# Tuning a nanobody against an SCP domain-containing protein

The target is an SCP domain-containing protein from Actinomycetota.

Target sequence: MVLTAPQAVALKAPAEYAQQAVTSTNLQRSDNGLRTLADDKCLARAAVRQAKAMAAREEMFHQDIYAVLRKCRLREAGENVAYGFDTGASVVADGWMNSPEHRANILRSSYNRVGIGAVQAADGTWYAAQVFGRR

Starting nanobody, numbered sequentially along its chain: QVQLVESGGGLVQAGGSLRLSCAASGFTLRPIATHWYRQAPGKEREWVAAIRSETGETHYADSVKGRFTISRDNAKNTVYLQMNSLKPEDTAVYYCNVTTWITPSSVRAYWGQGTQVTVSS

Co-folded model of the target and the binder:
């Protein structure tokens, strides 16, 4: 496998970015008196697919969250998306938590599951999706 | 506060017909899809039919294809299940399940309390 210099430079592995975001999400929830969310494989796959789609189109948009609810067999589902934050901690703490609608998703007490995915586009911009659920 | 109320159940002879209704009450929802499920005593809940609210696209379980029709009246915020050529194995409690937007970025599924359908031979 051959690594090219632009993709090797400044990379945080997508998995490391996503893990930082899960950890930061649960820190925000704990700081607000809420239980932590379990990392959910079905939601993580949906989040990765969404981050890939946004990076490929260079556009922020939501996936079909109803399809996620059905596929992952959830009673509730929700989604936050973002671009332009260089770390998983910053996309949560500096991004989503400073936006009322996104913050409300993070702090929704009825959720018990989370999955996060992130992809760095060719120009170095990170696209991230954070998908919530209640099983 | 959203409530779903099924109605139209009852006792019917084999070969007969019934029309079930699933009406939403409370504040107006932005529904995405409605499903009908049924559960016979001692059995697992099984999926019967679905309709997408925006497109009207419908889907059916093989056991009811050609006999049951799901439809929606958007003005009344009501979904119907027309059940024809009923058989004793259609006997069950029928539940509607509605998924709706609760914010621009989140969805929730709601269940009704069910309506009994009994098909006698």

All structures and outcomes here come from a structure prediction model and its interface score, and none has been confirmed by experiment.

## Candidate 1: S105K and A109P

With S105K and A109P in the binder's CDR3 loop, predicted affinity falls sharply. In the starting design, S105 and A109 form backbone hydrogen bonds with target E79 and R75, respectively, and S105 also bonds to target N105. The candidate cannot be placed reliably on the target. Proline lacks an amide hydrogen and may disrupt the backbone pairing, while lysine may be too long for the serine's spot.

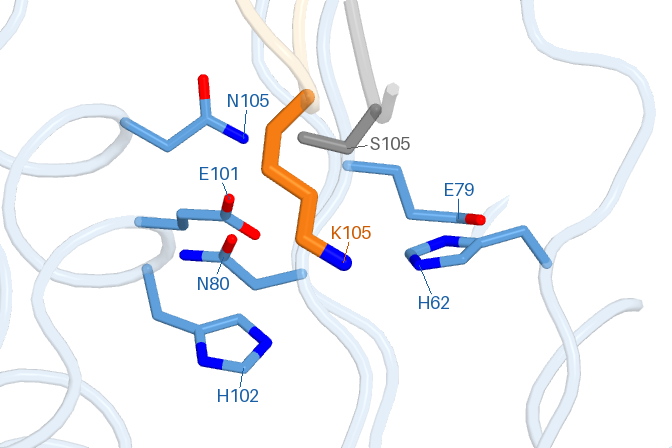
S105K is shown with the old side chain in gray, the new one in orange, and target residues including H62, E79 and N105 in blue. The close-ups each come from a single predicted structure, whose polar contacts are dashed; a bond that most other predictions lack is treated as absent in the text.

## Candidate 2: I32G and R108W

Combining I32G in CDR1 with R108W in CDR3 is predicted to be very damaging. Binder I32 originally rests against target Y66. Binder R108 forms a salt bridge with target E76, though it also lies near the target's positively charged R108 and R134. No dependable binding geometry emerges, possibly because losing both the hydrophobic contact and the salt bridge outweighs any relief from repulsion.

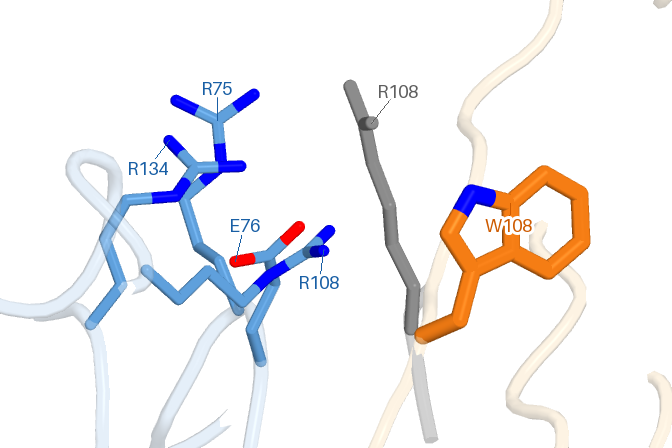
Binder R108W, laid onto the earlier design's pose, appears with target R75, E76, R108 and R134.

## Candidate 3: H35Y

On its own, H35Y in CDR1 is predicted to destabilize the complex severely. The histidine hydrogen-bonds to target Y66 and lies against target R70, whereas the tyrosine version has no convincing docked arrangement. Tyrosine can also form hydrogen bonds, but its longer reach probably fits this space poorly.

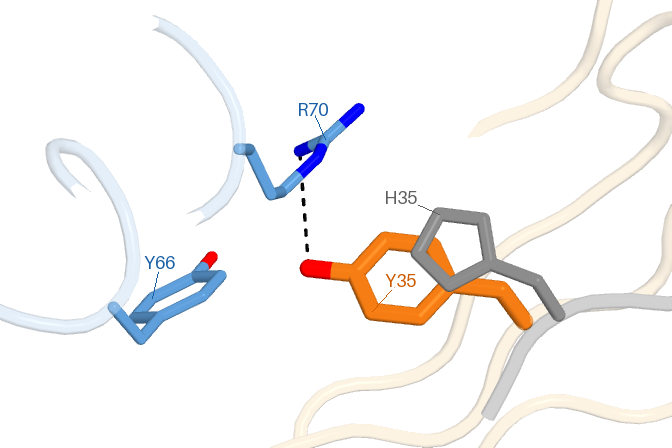
H35Y is drawn beside target Y66 and R70.

## Candidate 4: S105P and A109S

The CDR3 pair S105P and A109S is far inferior by the score. Both original residues pair with the target's backbone, at E79 and R75, and the new complex is too uncertain to show what survives. Proline at binder position 105 removes the hydroxyl and constrains the backbone, making it a plausible culprit, although A109S may contribute.

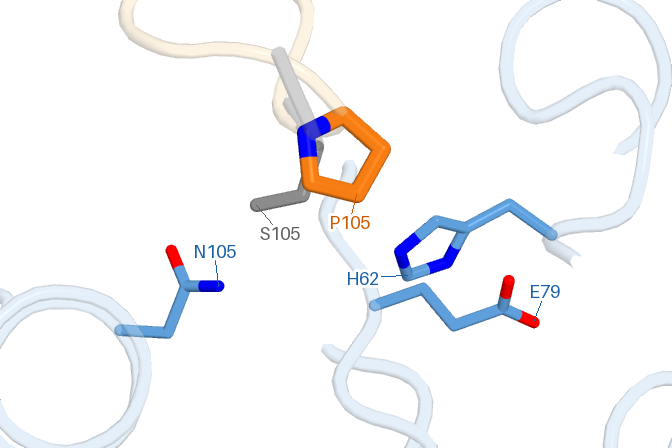
S105P is shown among target H62, E79 and N105.

## Candidate 5: I102L and A109Q

With I102L and A109Q in CDR3, predicted affinity rises. Binder Q109 keeps the backbone hydrogen bond to target R75, adds packing against target L69 and R75, and hydrogen-bonds to the backbone of target L74. Binder position 102 stays peripheral: isoleucine grazes target E76 and R108, and leucine grazes only the latter.

Glutamine's reach and polar tip offer the likelier explanation, though neither substitution is tested alone. Both are carried forward in the new running best.

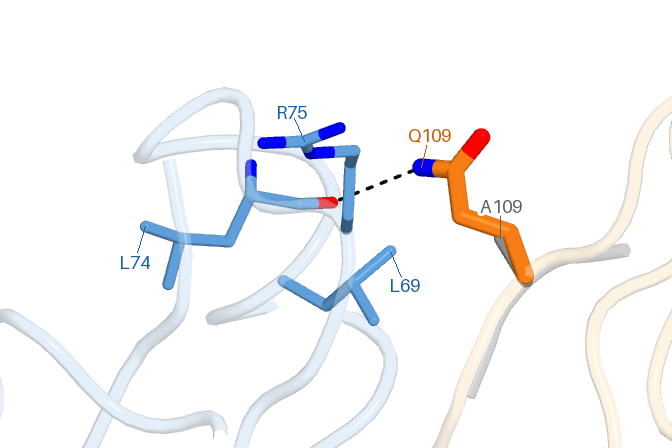
A109Q appears with target L69, L74 and R75.

## Candidate 6: A33L and H35Y

Adding A33L and H35Y to CDR1 is predicted to be very harmful. In the running best, binder A33 and H35 both meet target Y66, and H35 also touches target R70. With both enlarged, the model finds no trustworthy placement, which suggests crowding. H35Y is already damaging alone in the starting design, so the leucine's share is unknown.

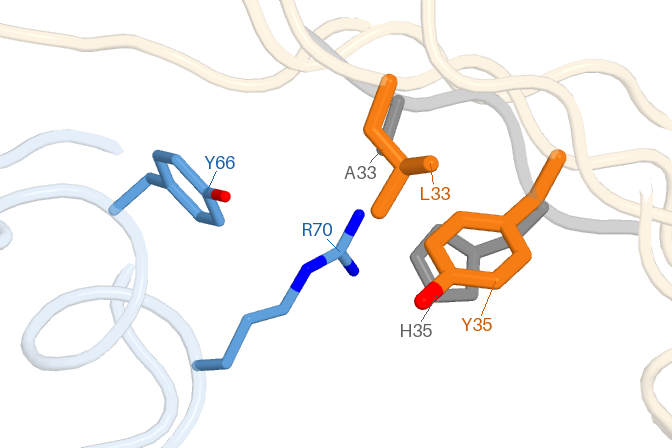
H35Y and A33L are drawn with target Y66 and R70.

## Candidate 7: H35L and T99I

Pairing H35L in CDR1 with T99I in CDR3 makes predicted affinity fall steeply. Binder L35 loses the histidine's hydrogen bond to target Y66 and only brushes target R70. Binder I99 retains the threonine's contact with Y66 and also reaches target L69. The extra hydrophobic contact may fail to repay the lost polar one, or the added bulk may itself be unwelcome.

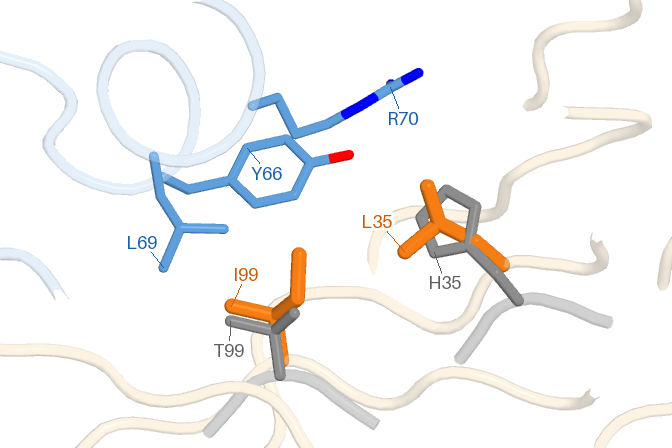
T99I and H35L are shown alongside target Y66, L69 and R70.

## Candidate 8: I32R

The single CDR1 substitution I32R is far inferior by the score. Isoleucine offers a nonpolar surface to the ring of target Y66, while the arginine version cannot be docked with any certainty. A long, charged side chain seems a poor replacement for that compact hydrophobic contact.

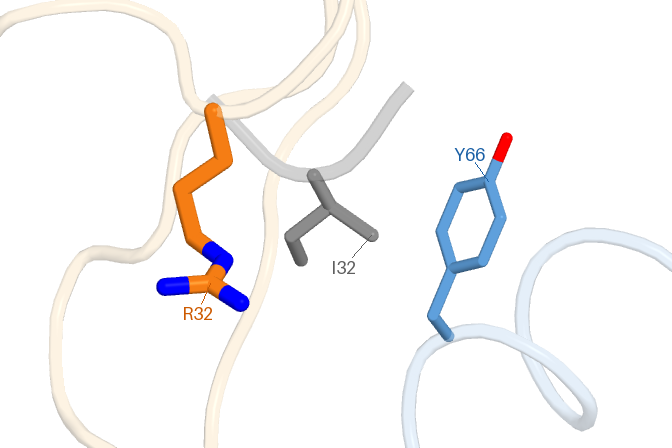
I32R appears next to target Y66.

## Candidate 9: A33V and S106G

Together, A33V in CDR1 and S106G in CDR3 are predicted to destabilize the complex greatly. Binder V33 still meets target Y66, but binder R52 stops packing there, and target R70 loses both its packing with binder H35 and its hydrogen bond to framework Y37. Binder G106 keeps faint contacts with target A77 and G78 while losing those with N105 and Y111.

Binder S105 gains contact with target H62 and a hydrogen bond to the E79 backbone, without rescuing the candidate. Valine may nudge the binder out of position, and glycine may loosen the loop.

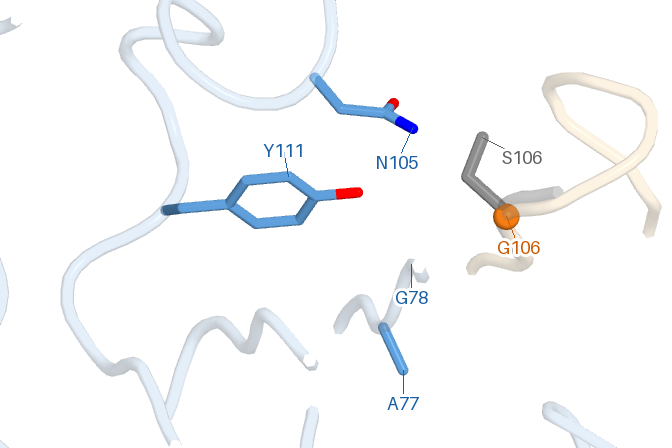
S106G is drawn with target A77, G78, N105 and Y111.

## Candidate 10: A33V and R52V

Predicted affinity falls a long way when A33V in CDR1 accompanies R52V in CDR2. Both original residues lean on target Y66, and V33 stays there while V52 loses touch. Binder H35 gives up its bond to Y66 and its packing against target R70, and binder Y37 no longer bonds to R70.

Binder S105 gains the same contacts as in candidate 9, and L102 settles against target E76. Both A33V candidates lose R70 contacts, hinting that a branched side chain at position 33 displaces its neighbors.

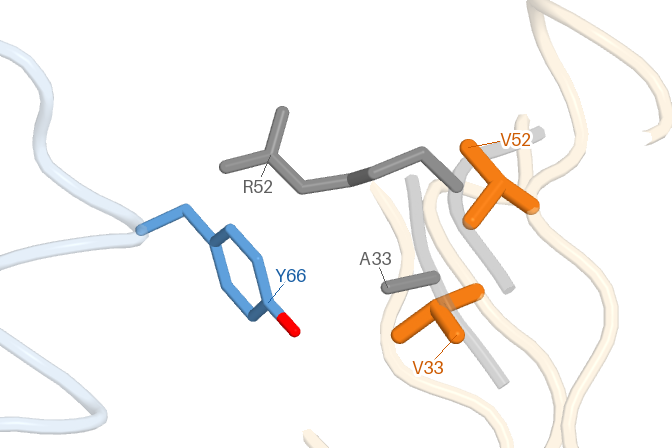
A33V and R52V are shown around target Y66.

## Candidate 11: W101M and Q109D

The CDR3 substitutions W101M and Q109D are predicted to be highly damaging. Binder W101 lies against target I65, whereas methionine finds no lasting partner. Binder D109 keeps its backbone bond and packing with target R75 but loses the glutamine's contacts with target L69 and L74. A new contact between binder S105 and target H62 does not compensate. The loss of tryptophan's broad ring and of glutamine's reach could both matter.

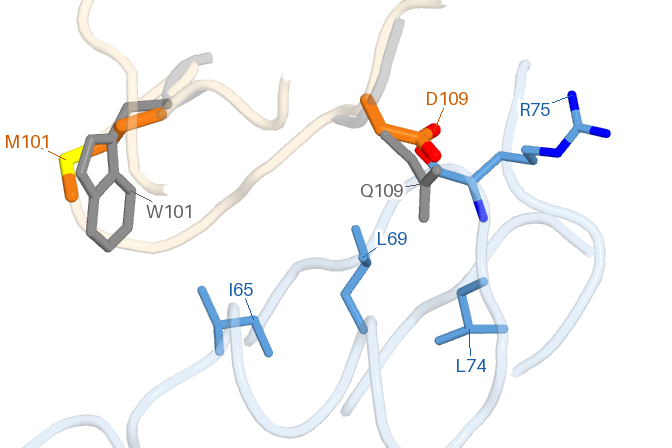
Q109D and W101M appear with target I65, L69, L74 and R75.

## Candidate 12: V107A

With V107A alone in CDR3, predicted affinity falls sharply. Alanine preserves the backbone hydrogen bond to target A77 but gives up valine's packing against target I65, L69 and A77. Binder S105 again picks up contacts with target H62 and E79. Backbone pairing appears insufficient here without a side chain that fills the hydrophobic patch between the target's helix and strand.

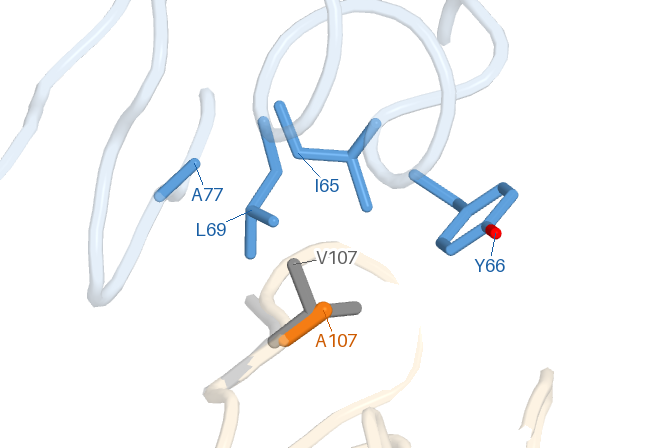
V107A is drawn among target I65, Y66, L69 and A77.

## Candidate 13: S106D and V107A

Combining S106D with V107A in CDR3 is predicted to be very harmful. In the running best, binder S106 only skims the target while V107 fills the hydrophobic patch. This candidate yields no reliable complex to inspect. V107A causes a large loss by itself, so the effect of the added negative charge remains unresolved.

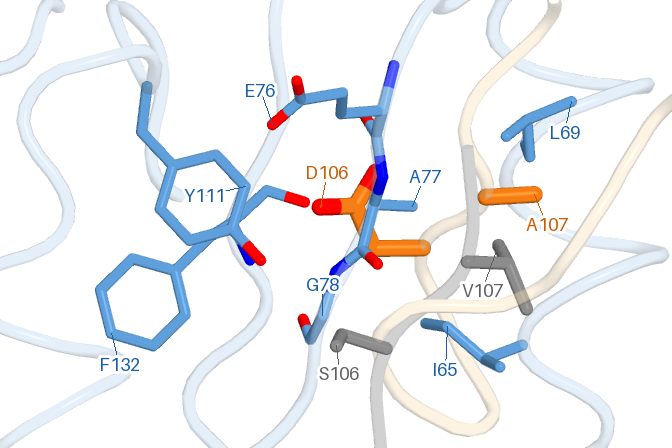
V107A and S106D, laid onto the earlier design's pose, are shown with target residues including I65, L69, E76 and A77.

## Candidate 14: T99G

T99G in CDR3 is predicted to be advantageous. Threonine sits against target Y66, which glycine hardly reaches, and binder V107 now adds Y66 to its contacts. Meanwhile, binder R52 keeps only a glancing contact with Y66, and binder R108 approaches the similarly charged target R75.

Removing the side chain may let the tyrosine settle against V107, although these mixed changes do not fully explain the gain. T99G joins the running best.

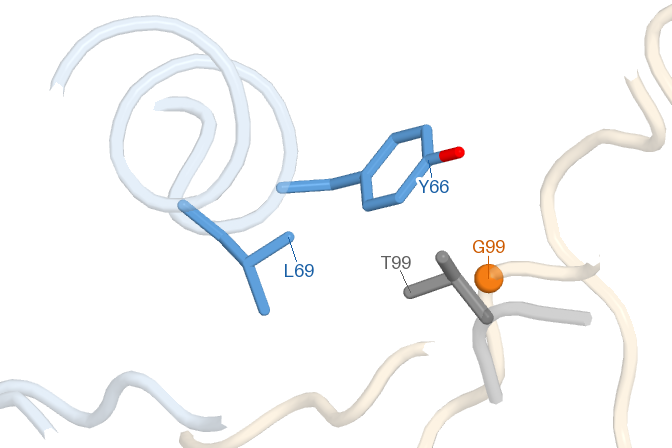
T99G appears beside target Y66 and L69.

## Candidate 15: A33R and R52L

A33R in CDR1 with R52L in CDR2 is far inferior by the score. Binder R33 maintains the alanine's contact with target Y66 but brings a positive charge close to target R70. Binder L52 loses the arginine's marginal touch on Y66. Repulsion and bulk at position 33 are plausible causes, though the pair cannot be separated.

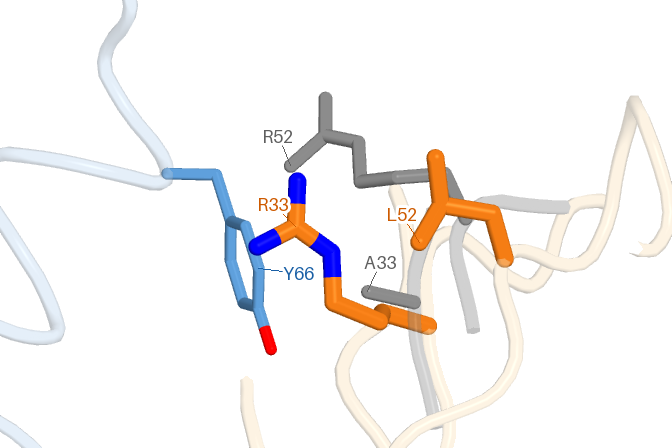
A33R and R52L are drawn with target Y66.

## Candidate 16: P31I and R52M

P31I in CDR1 with R52M in CDR2 is superior by the score. Neither proline nor isoleucine at binder position 31 makes a persistent target contact, and M52 drops the arginine's faint contact with target Y66. Elsewhere, binder R108 is no longer close to target R75.

Direct contacts do not explain the gain, which might reflect altered loop shape or reduced charge repulsion. Both substitutions enter the running best.

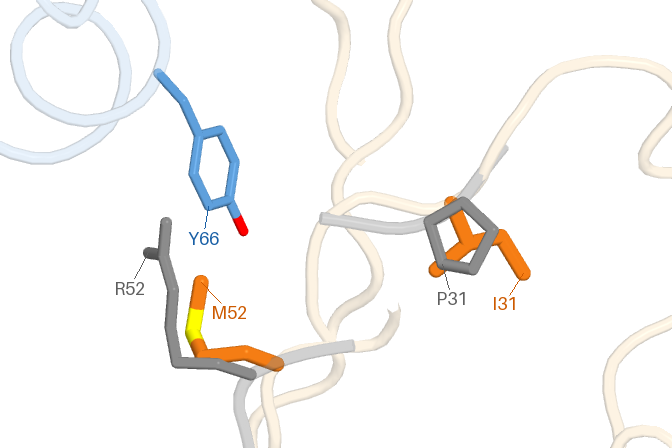
R52M and P31I are shown with target Y66.

## The resulting design

Candidate 16 is the best overall. It carries P31I, R52M, T99G, I102L and A109Q, is far superior to the start by the score, and has a confidently predicted interface.

Final sequence: QVQLVESGGGLVQAGGSLRLSCAASGFTLRIIATHWYRQAPGKEREWVAAIMSETGETHYADSVKGRFTISRDNAKNTVYLQMNSLKPEDTAVYYCNVGTWLTPSSVRQYWGQGTQVTVSS

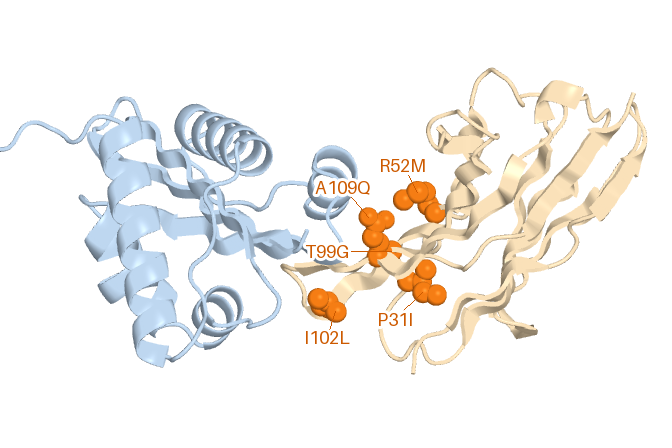
The whole final complex shows the target in pale blue and the binder in pale orange, with side chains that differ from the start as orange spheres.

## What this target wants from a binder

The predictions favor a CDR3 that pairs with the target's strand, using the backbones of binder positions 105, 107 and 109 to bond with target E79, A77 and R75. Along this stretch they favor a small, polar serine at 105, a hydrophobic valine at 107, and a glutamine at 109 long enough to reach target L69 and L74. The best design also retains binder W101 against target I65 and the salt bridge from binder R108 to target E76.

Around target Y66 and R70, the preferred binder surface has a nonpolar I32, a small A33, and hydrogen-bonding H35 and Y37. Glycine is favored over threonine at binder position 99, and position 52 need not touch the target in the final design.

The clearest changes to avoid, each predicted to be harmful alone, are arginine at binder position 32, tyrosine at 35 and alanine at 107. Paired substitutions also argue, less directly, against enlarging position 33 or placing proline in the strand-pairing stretch of CDR3.